# Mutating a minibinder against nucleoside diphosphate kinase

Target, a eumetazoan nucleoside diphosphate kinase: MAELKERTFIAIKPDGVQRAIIGEVIKRFEMKGFKLVGMKMLHASEDLLMKHYVDLKDRPFFPTLINYMRSGPVVAMVWEGKGVVKTGRVMLGETNPADSKPGTIRGDFCIDVSKNIIHGSDSVESANKEISLWFKDDELVNYTSCAFSWLY

Starting design, a 77-residue minibinder: QSRYAGLSPAERRREMRRERALNPEVIRSFRAALIASERGAELPDLEFEAYLDFISIQGIWHRFSEEDQARIRRRAR

This is the structural model for those sequences.
């Protein structure tokens, strides 16, 4: 995959949607220079979530996790750009908000260590798997940003 | 809670009891996973995040010992 066409999956969880942070997340990724290539708000199906969390199916918390992720709408997004997987996770901040730096999403919007309002792919491999699971090919768009030559 | 949508009050109470009954097991399994991770076993980020989600859903952060809370904070970095 070409370095500049790397993609990541970002999902705002039900509590993040209720916190009304959708616009701020989008703003931060755009200001960094990443290109939005897919976005939808959905009430995730049980089947989708069981596939997303398949590696955790034997954990005792699995039914509770599925029910939580179905408790309200989520916003799924695909962002494209150089190093977007690693940079996206840096922009989200550490999963413990107390250790997250100011200026990260979790550091700015989460107080409690357990409040984890947003998901970002942890690797290019995971990103590709998550994107293909959550998005159909026709829900992703290819386009050239006029800003490309100013970023790279 | 919207995760209980469509349930009668009695059905909701039963589901809440079932979920709370998992708390001791999840606390033990998370502690074990954290200790194993400190000894070199893998604890994937998705699994770690899922444990944190469960803690948030159940409101049980305070049930972890100071030592276990410190383990969680170290892993979260």
């Amino acid at each position: 995959m070409a370095e500049l066409k790397e993609r990541t999956f970002i999902a705002i969880k039900p509590d993040g949607v209720q916190r009304a942070i959708i616009g701020e997340v989008i703003k931060r990724f755009e200001m960094k220079g990443f290109k939005l290539v897919g976005m939808k708000m959905l009430h995730a199906s049980e089947d989708l979530l069981m596939k997303h969390y398949v590696d955790l199916k034997d954990r005792p918390f699995f039914p509770t996790l599925i029910n939580y992720m179905r408790s309200g709408p989520v916003v799924a997004m695909v962002w494209e750009g150089k190093g977007v997987v690693k940079t996206g996770r840096v922009m989200l901040g550490e999963t413990n908000p107390a250790d997250s730096k100011p200026g990260t999403i979790r550091g700015d919007f989460c107080i409690d260590v357990s409040k984890n309002i947003i998901h970002g792919s942890d690797s290019v491999e995971s990103a590709n798997k998550e994107i293909s699971l959550w998005f159909k090919d026709d829900e992703l768009v290819n386009y050239t940003s006029c800003a490309f030559s100013w970023l790279y | 809670q919207s995760r209980y949508a469509g349930l009668s009050p009695a059905e909701r109470r039963r589901e809440m009891r079932r979920e709370r009954a998992l708390n001791p097991e999840v606390i033990r399994s998370f502690r074990a996973a954290l200790i194993a991770s400190e000894r070199g076993a893998e604890l994937p980020d998705l699994e770690f995040e899922a444990y944190l989600d469960f803690i948030s859903i159940q409101g049980i952060w305070h049930r972890f010992s100071e030592e276990d809370q410190a383990r969680i904070r170290r892993r979260a970095r």

The site on the target combined two kinds of surface. Y53, L56, P60, F61, T64, L65 and Y68 offered largely nonpolar packing, while K13, R59, R89, S114, K115, H119 and D122 offered charges and hydrogen bonds. The starting binder met this site mainly through helix 2, with helix 1 resting against target P60 and F61.

All structures and changes in binding were computational predictions, and none was checked by experiment. Every mutation was in the binder, and each step was compared with the working design, the best one up to that point.

## 1. Y51L, I55T

With Y51L and I55T in helix 2, predicted binding was much weaker. Binder Y51 had rested against target F61, and I55 against target S114. The variant could not be placed reliably on the target, so its new contacts were unknown. Losing an aromatic pairing or shrinking a hydrophobic side chain could each have hurt. The starting sequence remained the working design.

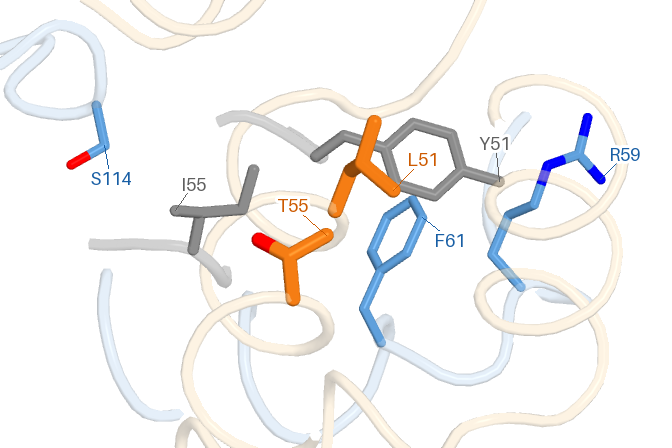
Y51L and I55T overlaid on the earlier pose near target R59, F61 and S114, with old side chains gray, new ones orange and target residues blue. Throughout, dashed lines are the polar contacts of just the one model drawn; some don't hold up in repeat predictions, and the text doesn't count them.

## 2. S2T, L22K, D53V

S2T, L22K and D53V together were predicted to diminish binding and were dropped. Binder S2, in the opening loop, had hydrogen-bonded to the backbone of target S71, and L22 in helix 1 had covered target P60. D53 in helix 2 had formed a salt bridge with target K13 and touched target Y68. No dependable complex emerged. Valine cannot keep a salt bridge, a plausible cost, though the other mutations may have contributed.

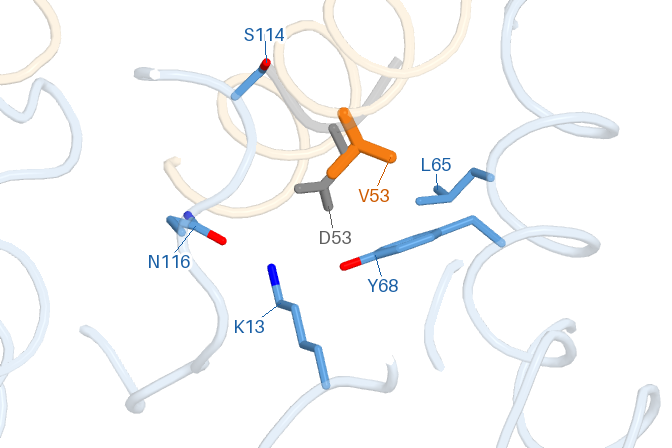
D53V with target K13, L65, Y68, S114 and N116.

## 3. E15Q, L22V, A50F

Combining E15Q and L22V in helix 1 with A50F in helix 2 made predicted binding far weaker. Binder E15 had no lasting target contact, L22 lay on target P60, and A50 fitted against target F61 and L65. The variant's placement was uncertain. A rigid phenyl ring may have crowded the space a methyl group had filled, or the shorter valine may have fallen short of the proline.

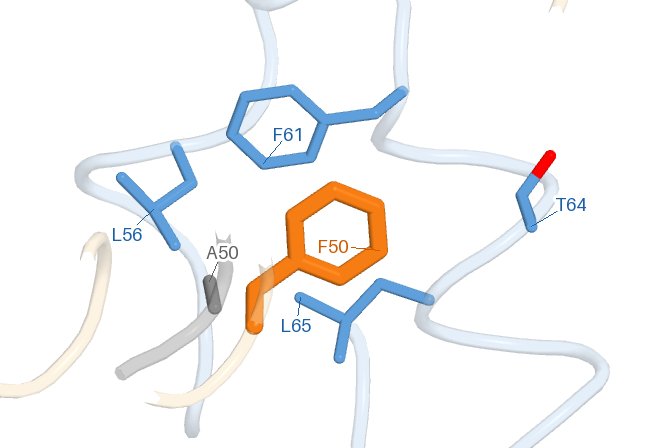
A50F with target L56, F61, T64 and L65.

## 4. S2V, E47K, E49N

The loop mutation S2V, with E47K and E49N in helix 2, was predicted to diminish binding sharply. Binder E47 and E49 had formed salt bridges with target R59 and R89, respectively, and S2 had met target S71. There was no trustworthy new structure to inspect. Reversing one negative charge and removing another probably suited these arginines poorly.

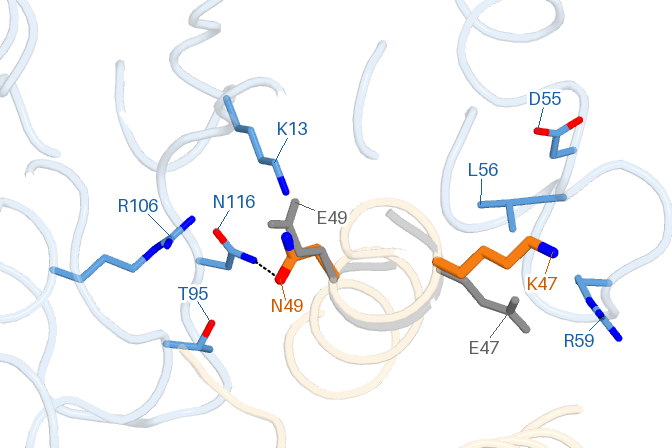
E49N and E47K with target residues including K13, L56, R59 and T95.

## 5. Y51D

Y51D alone left predicted binding much weaker. The helix 2 tyrosine had lain against target F61, and with aspartate the binder found no well-defined position. A short, charged side chain is costly to bury and covers little of a phenyl ring, so this isolated mutation suggested a need for nonpolar surface here.

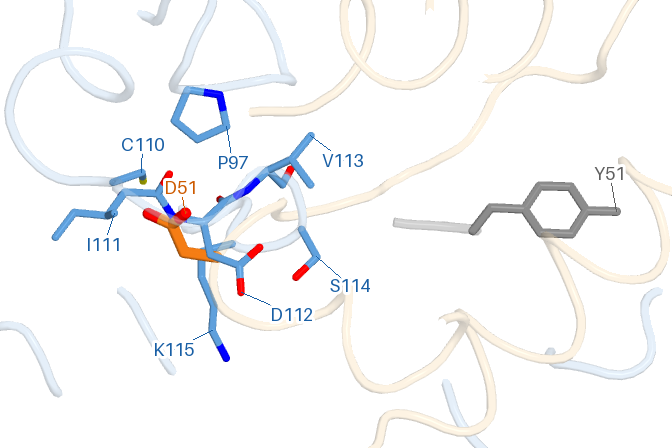
Y51D overlaid on the earlier pose, with target P97 and C110 through K115.

## 6. A50M, Y51L, D53L

Predicted binding was weaker after A50M, Y51L and D53L, all in helix 2. Binder M50 kept alanine's contacts with target F61 and L65 and also reached target Y53 and L56. Binder L51 still met target F61, and L53 still met target Y68, but the salt bridge to target K13 was gone.

Elsewhere, binder E25, V26 and I55 lost touch with target P60, F61 and S114, respectively. The added hydrophobic packing apparently did not repay these losses, and the set was discarded.

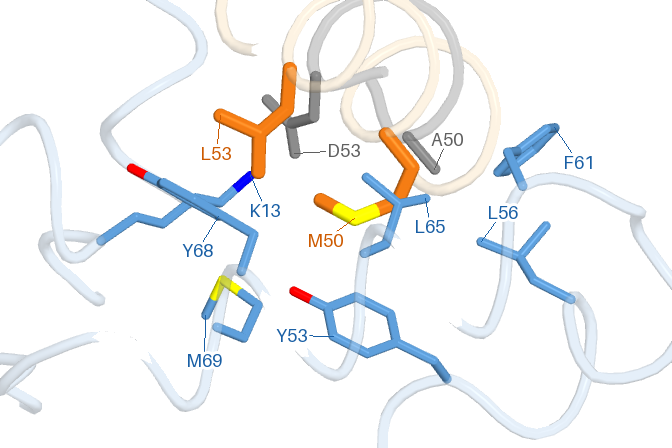
A50M and D53L with target residues including K13, Y53, F61, L65 and Y68.

## 7. D45K, Y51F, L52W

The helix 2 mutations D45K, Y51F and L52W were predicted to diminish binding greatly. Binder D45 had paired with target R89 while lying near the like charge of target D122. Binder Y51 had touched target F61, and L52 target T95. The new arrangement was unresolved. Phenylalanine preserves the ring, so lysine beside an arginine or the bulk of tryptophan seemed likelier causes, but neither was tested alone.

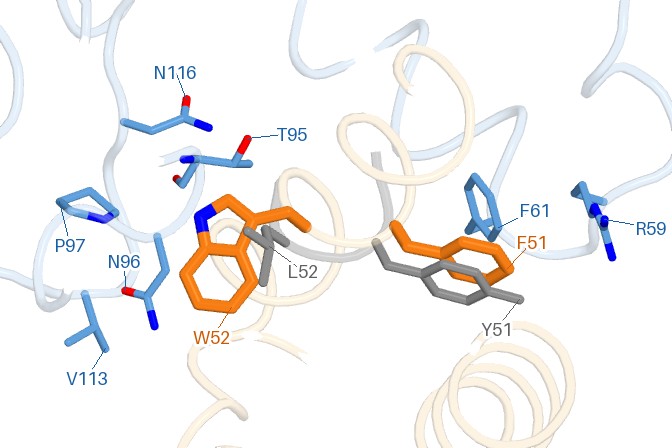
L52W and Y51F with target residues including R59, F61, T95 and N116.

## 8. S56G

With the single mutation S56G, predicted binding became far weaker. Binder S56, in helix 2, had sat against target S114 and K115 and hydrogen-bonded to the latter. The glycine variant gave no credible bound structure. Glycine removes the side chain and makes a helix more flexible, so lost contact and a less stable helix were both possible explanations.

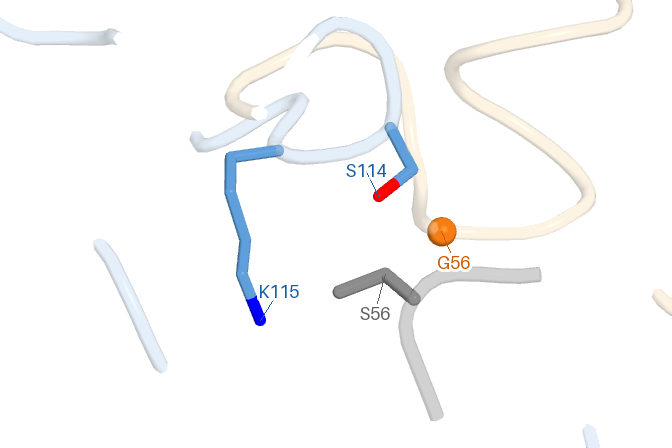
S56G overlaid on the earlier pose beside target S114 and K115.

## 9. L46F, E47K, E49V

L46F, E47K and E49V in helix 2 gave much weaker predicted binding. Binder L46 had leaned on target Y53, while the glutamates had paired with target R59 and R89. New contacts could not be assigned. As in step 4, both acids were removed, which again suggested that this stretch needed negative charge, although the larger residue at 46 may also have interfered.

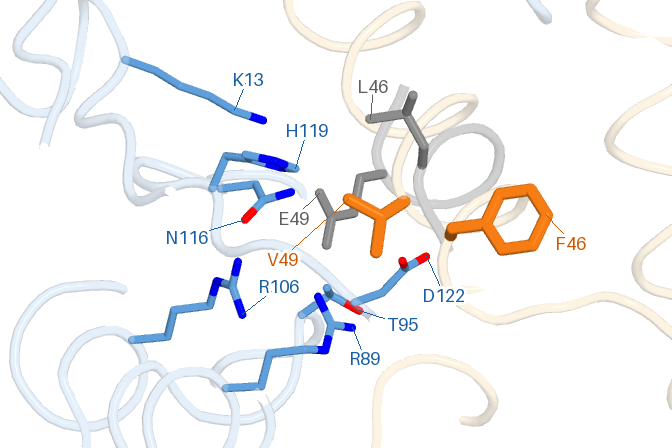
E49V and L46F overlaid on the earlier pose, with target residues including K13, R89, H119 and D122.

## 10. R3Y, E49Y, L52Q

R3Y in the opening loop, plus E49Y and L52Q in helix 2, was predicted to diminish binding severely. Binder R3 had touched target N67, and both E49 and L52 had touched target T95. How the variant sat was unclear. Tyrosine could not replace the salt bridge from E49 to target R89, one possible reason among the combined changes. The working design was still the starting sequence.

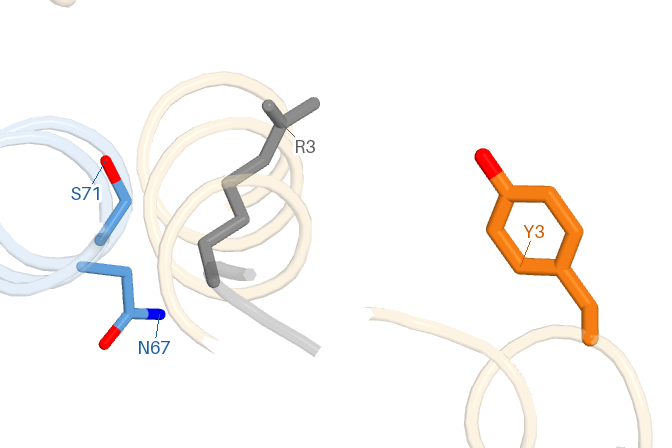
R3Y overlaid on the earlier pose near target N67 and S71.

## 11. S29Q, D45S, S56A

With S29Q in helix 1 and D45S and S56A in helix 2, predicted binding was stronger, and all three entered the working design. Binder Q29 reached target P60, whereas serine had made no steady contact. S45 gave up the salt bridge to target R89 but hydrogen-bonded to target D122, plausibly relieving repulsion between two acids.

Binder A56 lost the hydrogen bond to target K115 and only grazed target S114, and binder L52 left target T95. That hydrogen bond was evidently dispensable here. Since alanine favors helices, the glycine result in step 8 may have reflected backbone flexibility. No single mutation could be credited with the gain.

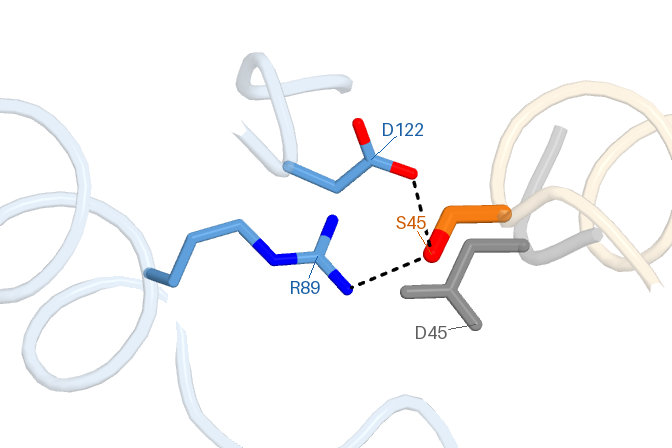
D45S with target R89 and D122.

## 12. R17A, A21E

R17A and A21E in helix 1 were predicted to boost binding greatly, and both were carried forward. Neither position held a steady target contact before or after. Binder S45 lost its hydrogen bond to target D122, A50 left target L65, and L46 lost a contact it had by then with target H52.

The contacts did not explain the gain. A more negative binder might suit a site rich in lysine and arginine, or the helix might have become more stable, but both ideas were conjecture.

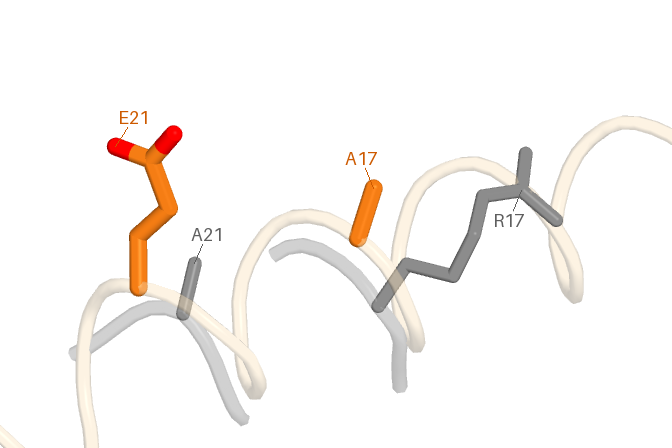
R17A and A21E, with no target residue near enough to be drawn.

## 13. E47M, F54Y

After E47M and F54Y in helix 2, predicted binding was far weaker, so neither was kept. Binder M47 stayed against target L56 but lost the salt bridge to target R59. Y54 touched target F61 and T64, as phenylalanine had. Binder R3 and S45 regained links to target N67 and D122, respectively, while V26 slipped off target P60.

A need for the charge at 47 would fit steps 4 and 9, though placing a hydroxyl on the nonpolar patch could also have been costly.

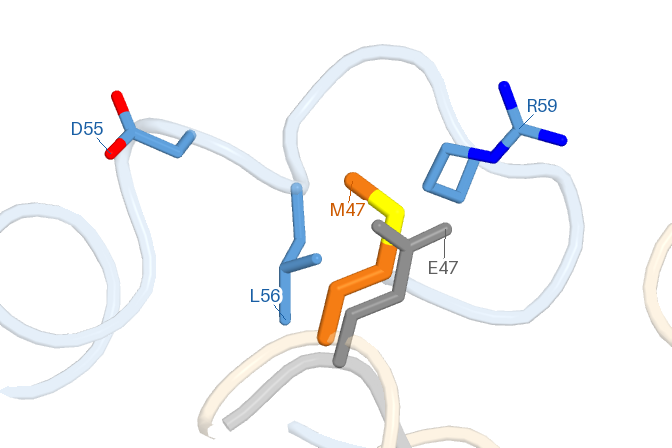
E47M with target D55, L56 and R59.

## 14. F48Q, E49N, L52E

Together, F48Q, E49N and L52E in helix 2 were predicted to diminish binding steeply. In the working design, binder F48 and L52 now lay on target T95, and E49 had shifted to a salt bridge with target K13 and a hydrogen bond with target H119. The variant had no reliable placement. It probably suffered from making two hydrophobic contacts polar, neutralizing position 49, or both.

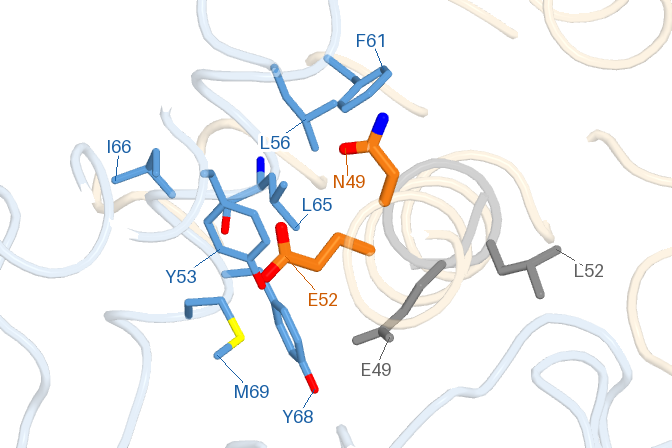
E49N and L52E overlaid on the earlier pose, with target residues including Y53, F61, L65 and Y68.

## 15. L22Y, R73L

Pairing L22Y in helix 1 with R73L in helix 3 made predicted binding much weaker. Binder L22 had rested on target P60, whereas the larger tyrosine only brushed target P60 and T64. Binder R73 had formed a salt bridge with target D99, and leucine made no lasting contact. Either loss could have mattered, and renewed contact between binder A50 and target L65 did not appear to compensate.

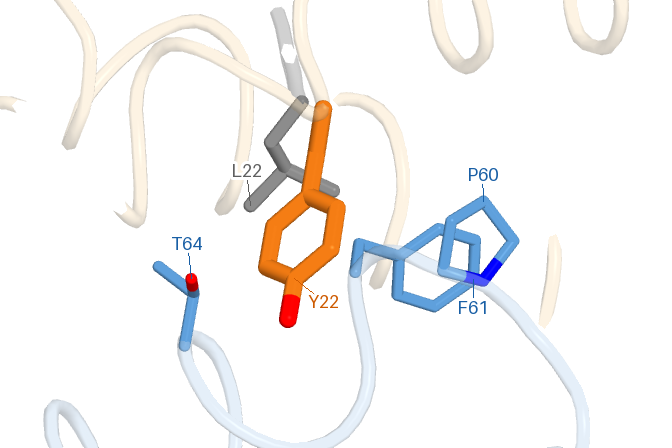
L22Y with target P60, F61 and T64.

## 16. E25L

E25L in helix 1 left predicted binding about the same and was not adopted. The glutamate had only skimmed target P60, while leucine settled against it. Leucine suits a proline ring, but any benefit may have been offset by the loss of a negative, well-solvated side chain.

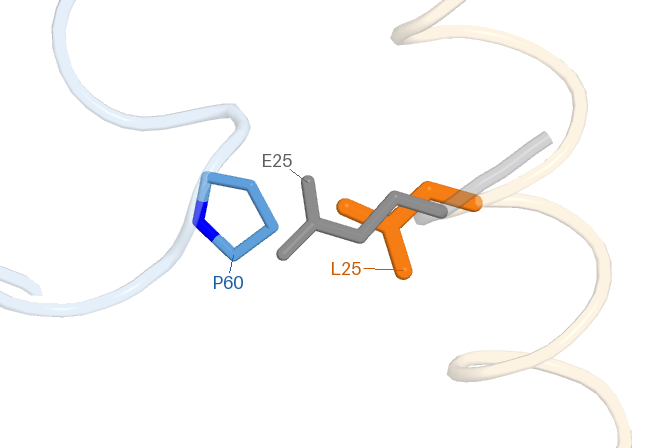
E25L beside target P60.

## 17. P24A

P24A in helix 1 was predicted to boost binding and joined the working design. Neither residue made steady contact with the target, so the effect was presumably indirect. Proline lacks a backbone amide hydrogen and restricts helix geometry. Alanine may have let this helix present its neighboring side chains more favorably to target P60.

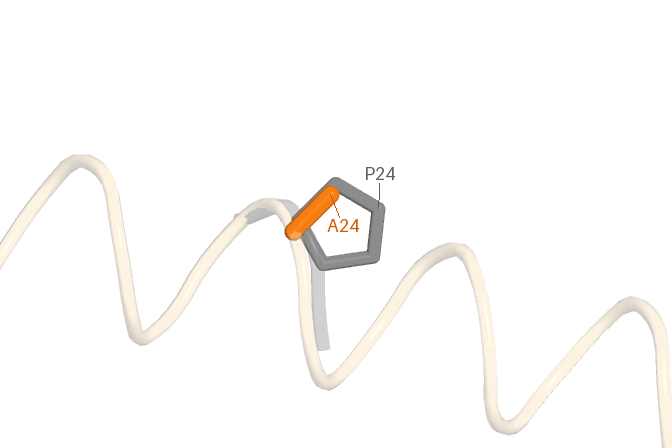
P24A, with no target residue within drawing distance.

## The resulting design

The best design carried R17A, A21E, P24A, S29Q, D45S and S56A. Its predicted binding was far stronger than that of the start, and its interface was modelled with confidence.

Final sequence: QSRYAGLSPAERRREMARERELNAEVIRQFRAALIASERGAELPSLEFEAYLDFIAIQGIWHRFSEEDQARIRRRAR

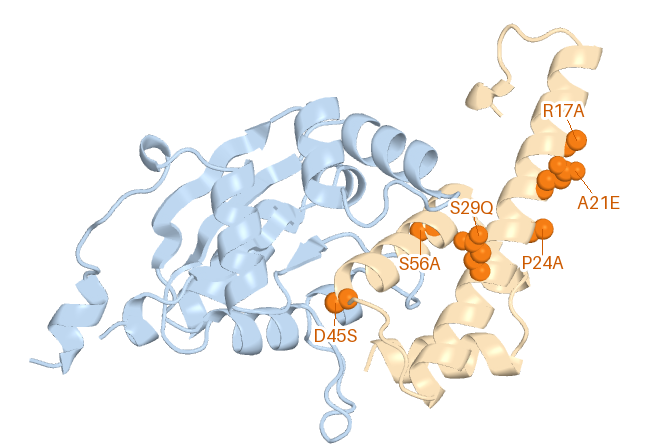
The whole final complex, with the target pale blue, the binder pale orange and side chains that differ from the start as orange spheres.

## What this target wants from a binder

The predictions favored a nonpolar face on helix 2. Binder A50, Y51 and F54 gathered around target F61, flanked by L46 on target Y53 and I57 on target T64 and Y68. Binder L22, E25, V26 and Q29 covered target P60, while L52 and W61 met target N116 and V113. The best design kept a small residue at 50, aromatic rings at 51 and 54, and leucines at 22 and 52, although among these five only position 51 was mutated alone.

They also favored acids facing the target's positive charges: binder E47 for target R59, and E49 and D53 for target K13. Every variant that removed one of these had weaker predicted binding, always alongside other mutations. Neutral serine suited position 45, between target R89 and D122. Away from the interface, alanine at 24 and the pairing of A17 with E21 were preferred.

The predictions argued against aspartate at 51 and glycine at 56, where alanine was accommodated. Less directly, they argued against adding bulk at 22, 50 or 52 and against trading salt bridges for extra hydrophobic contact.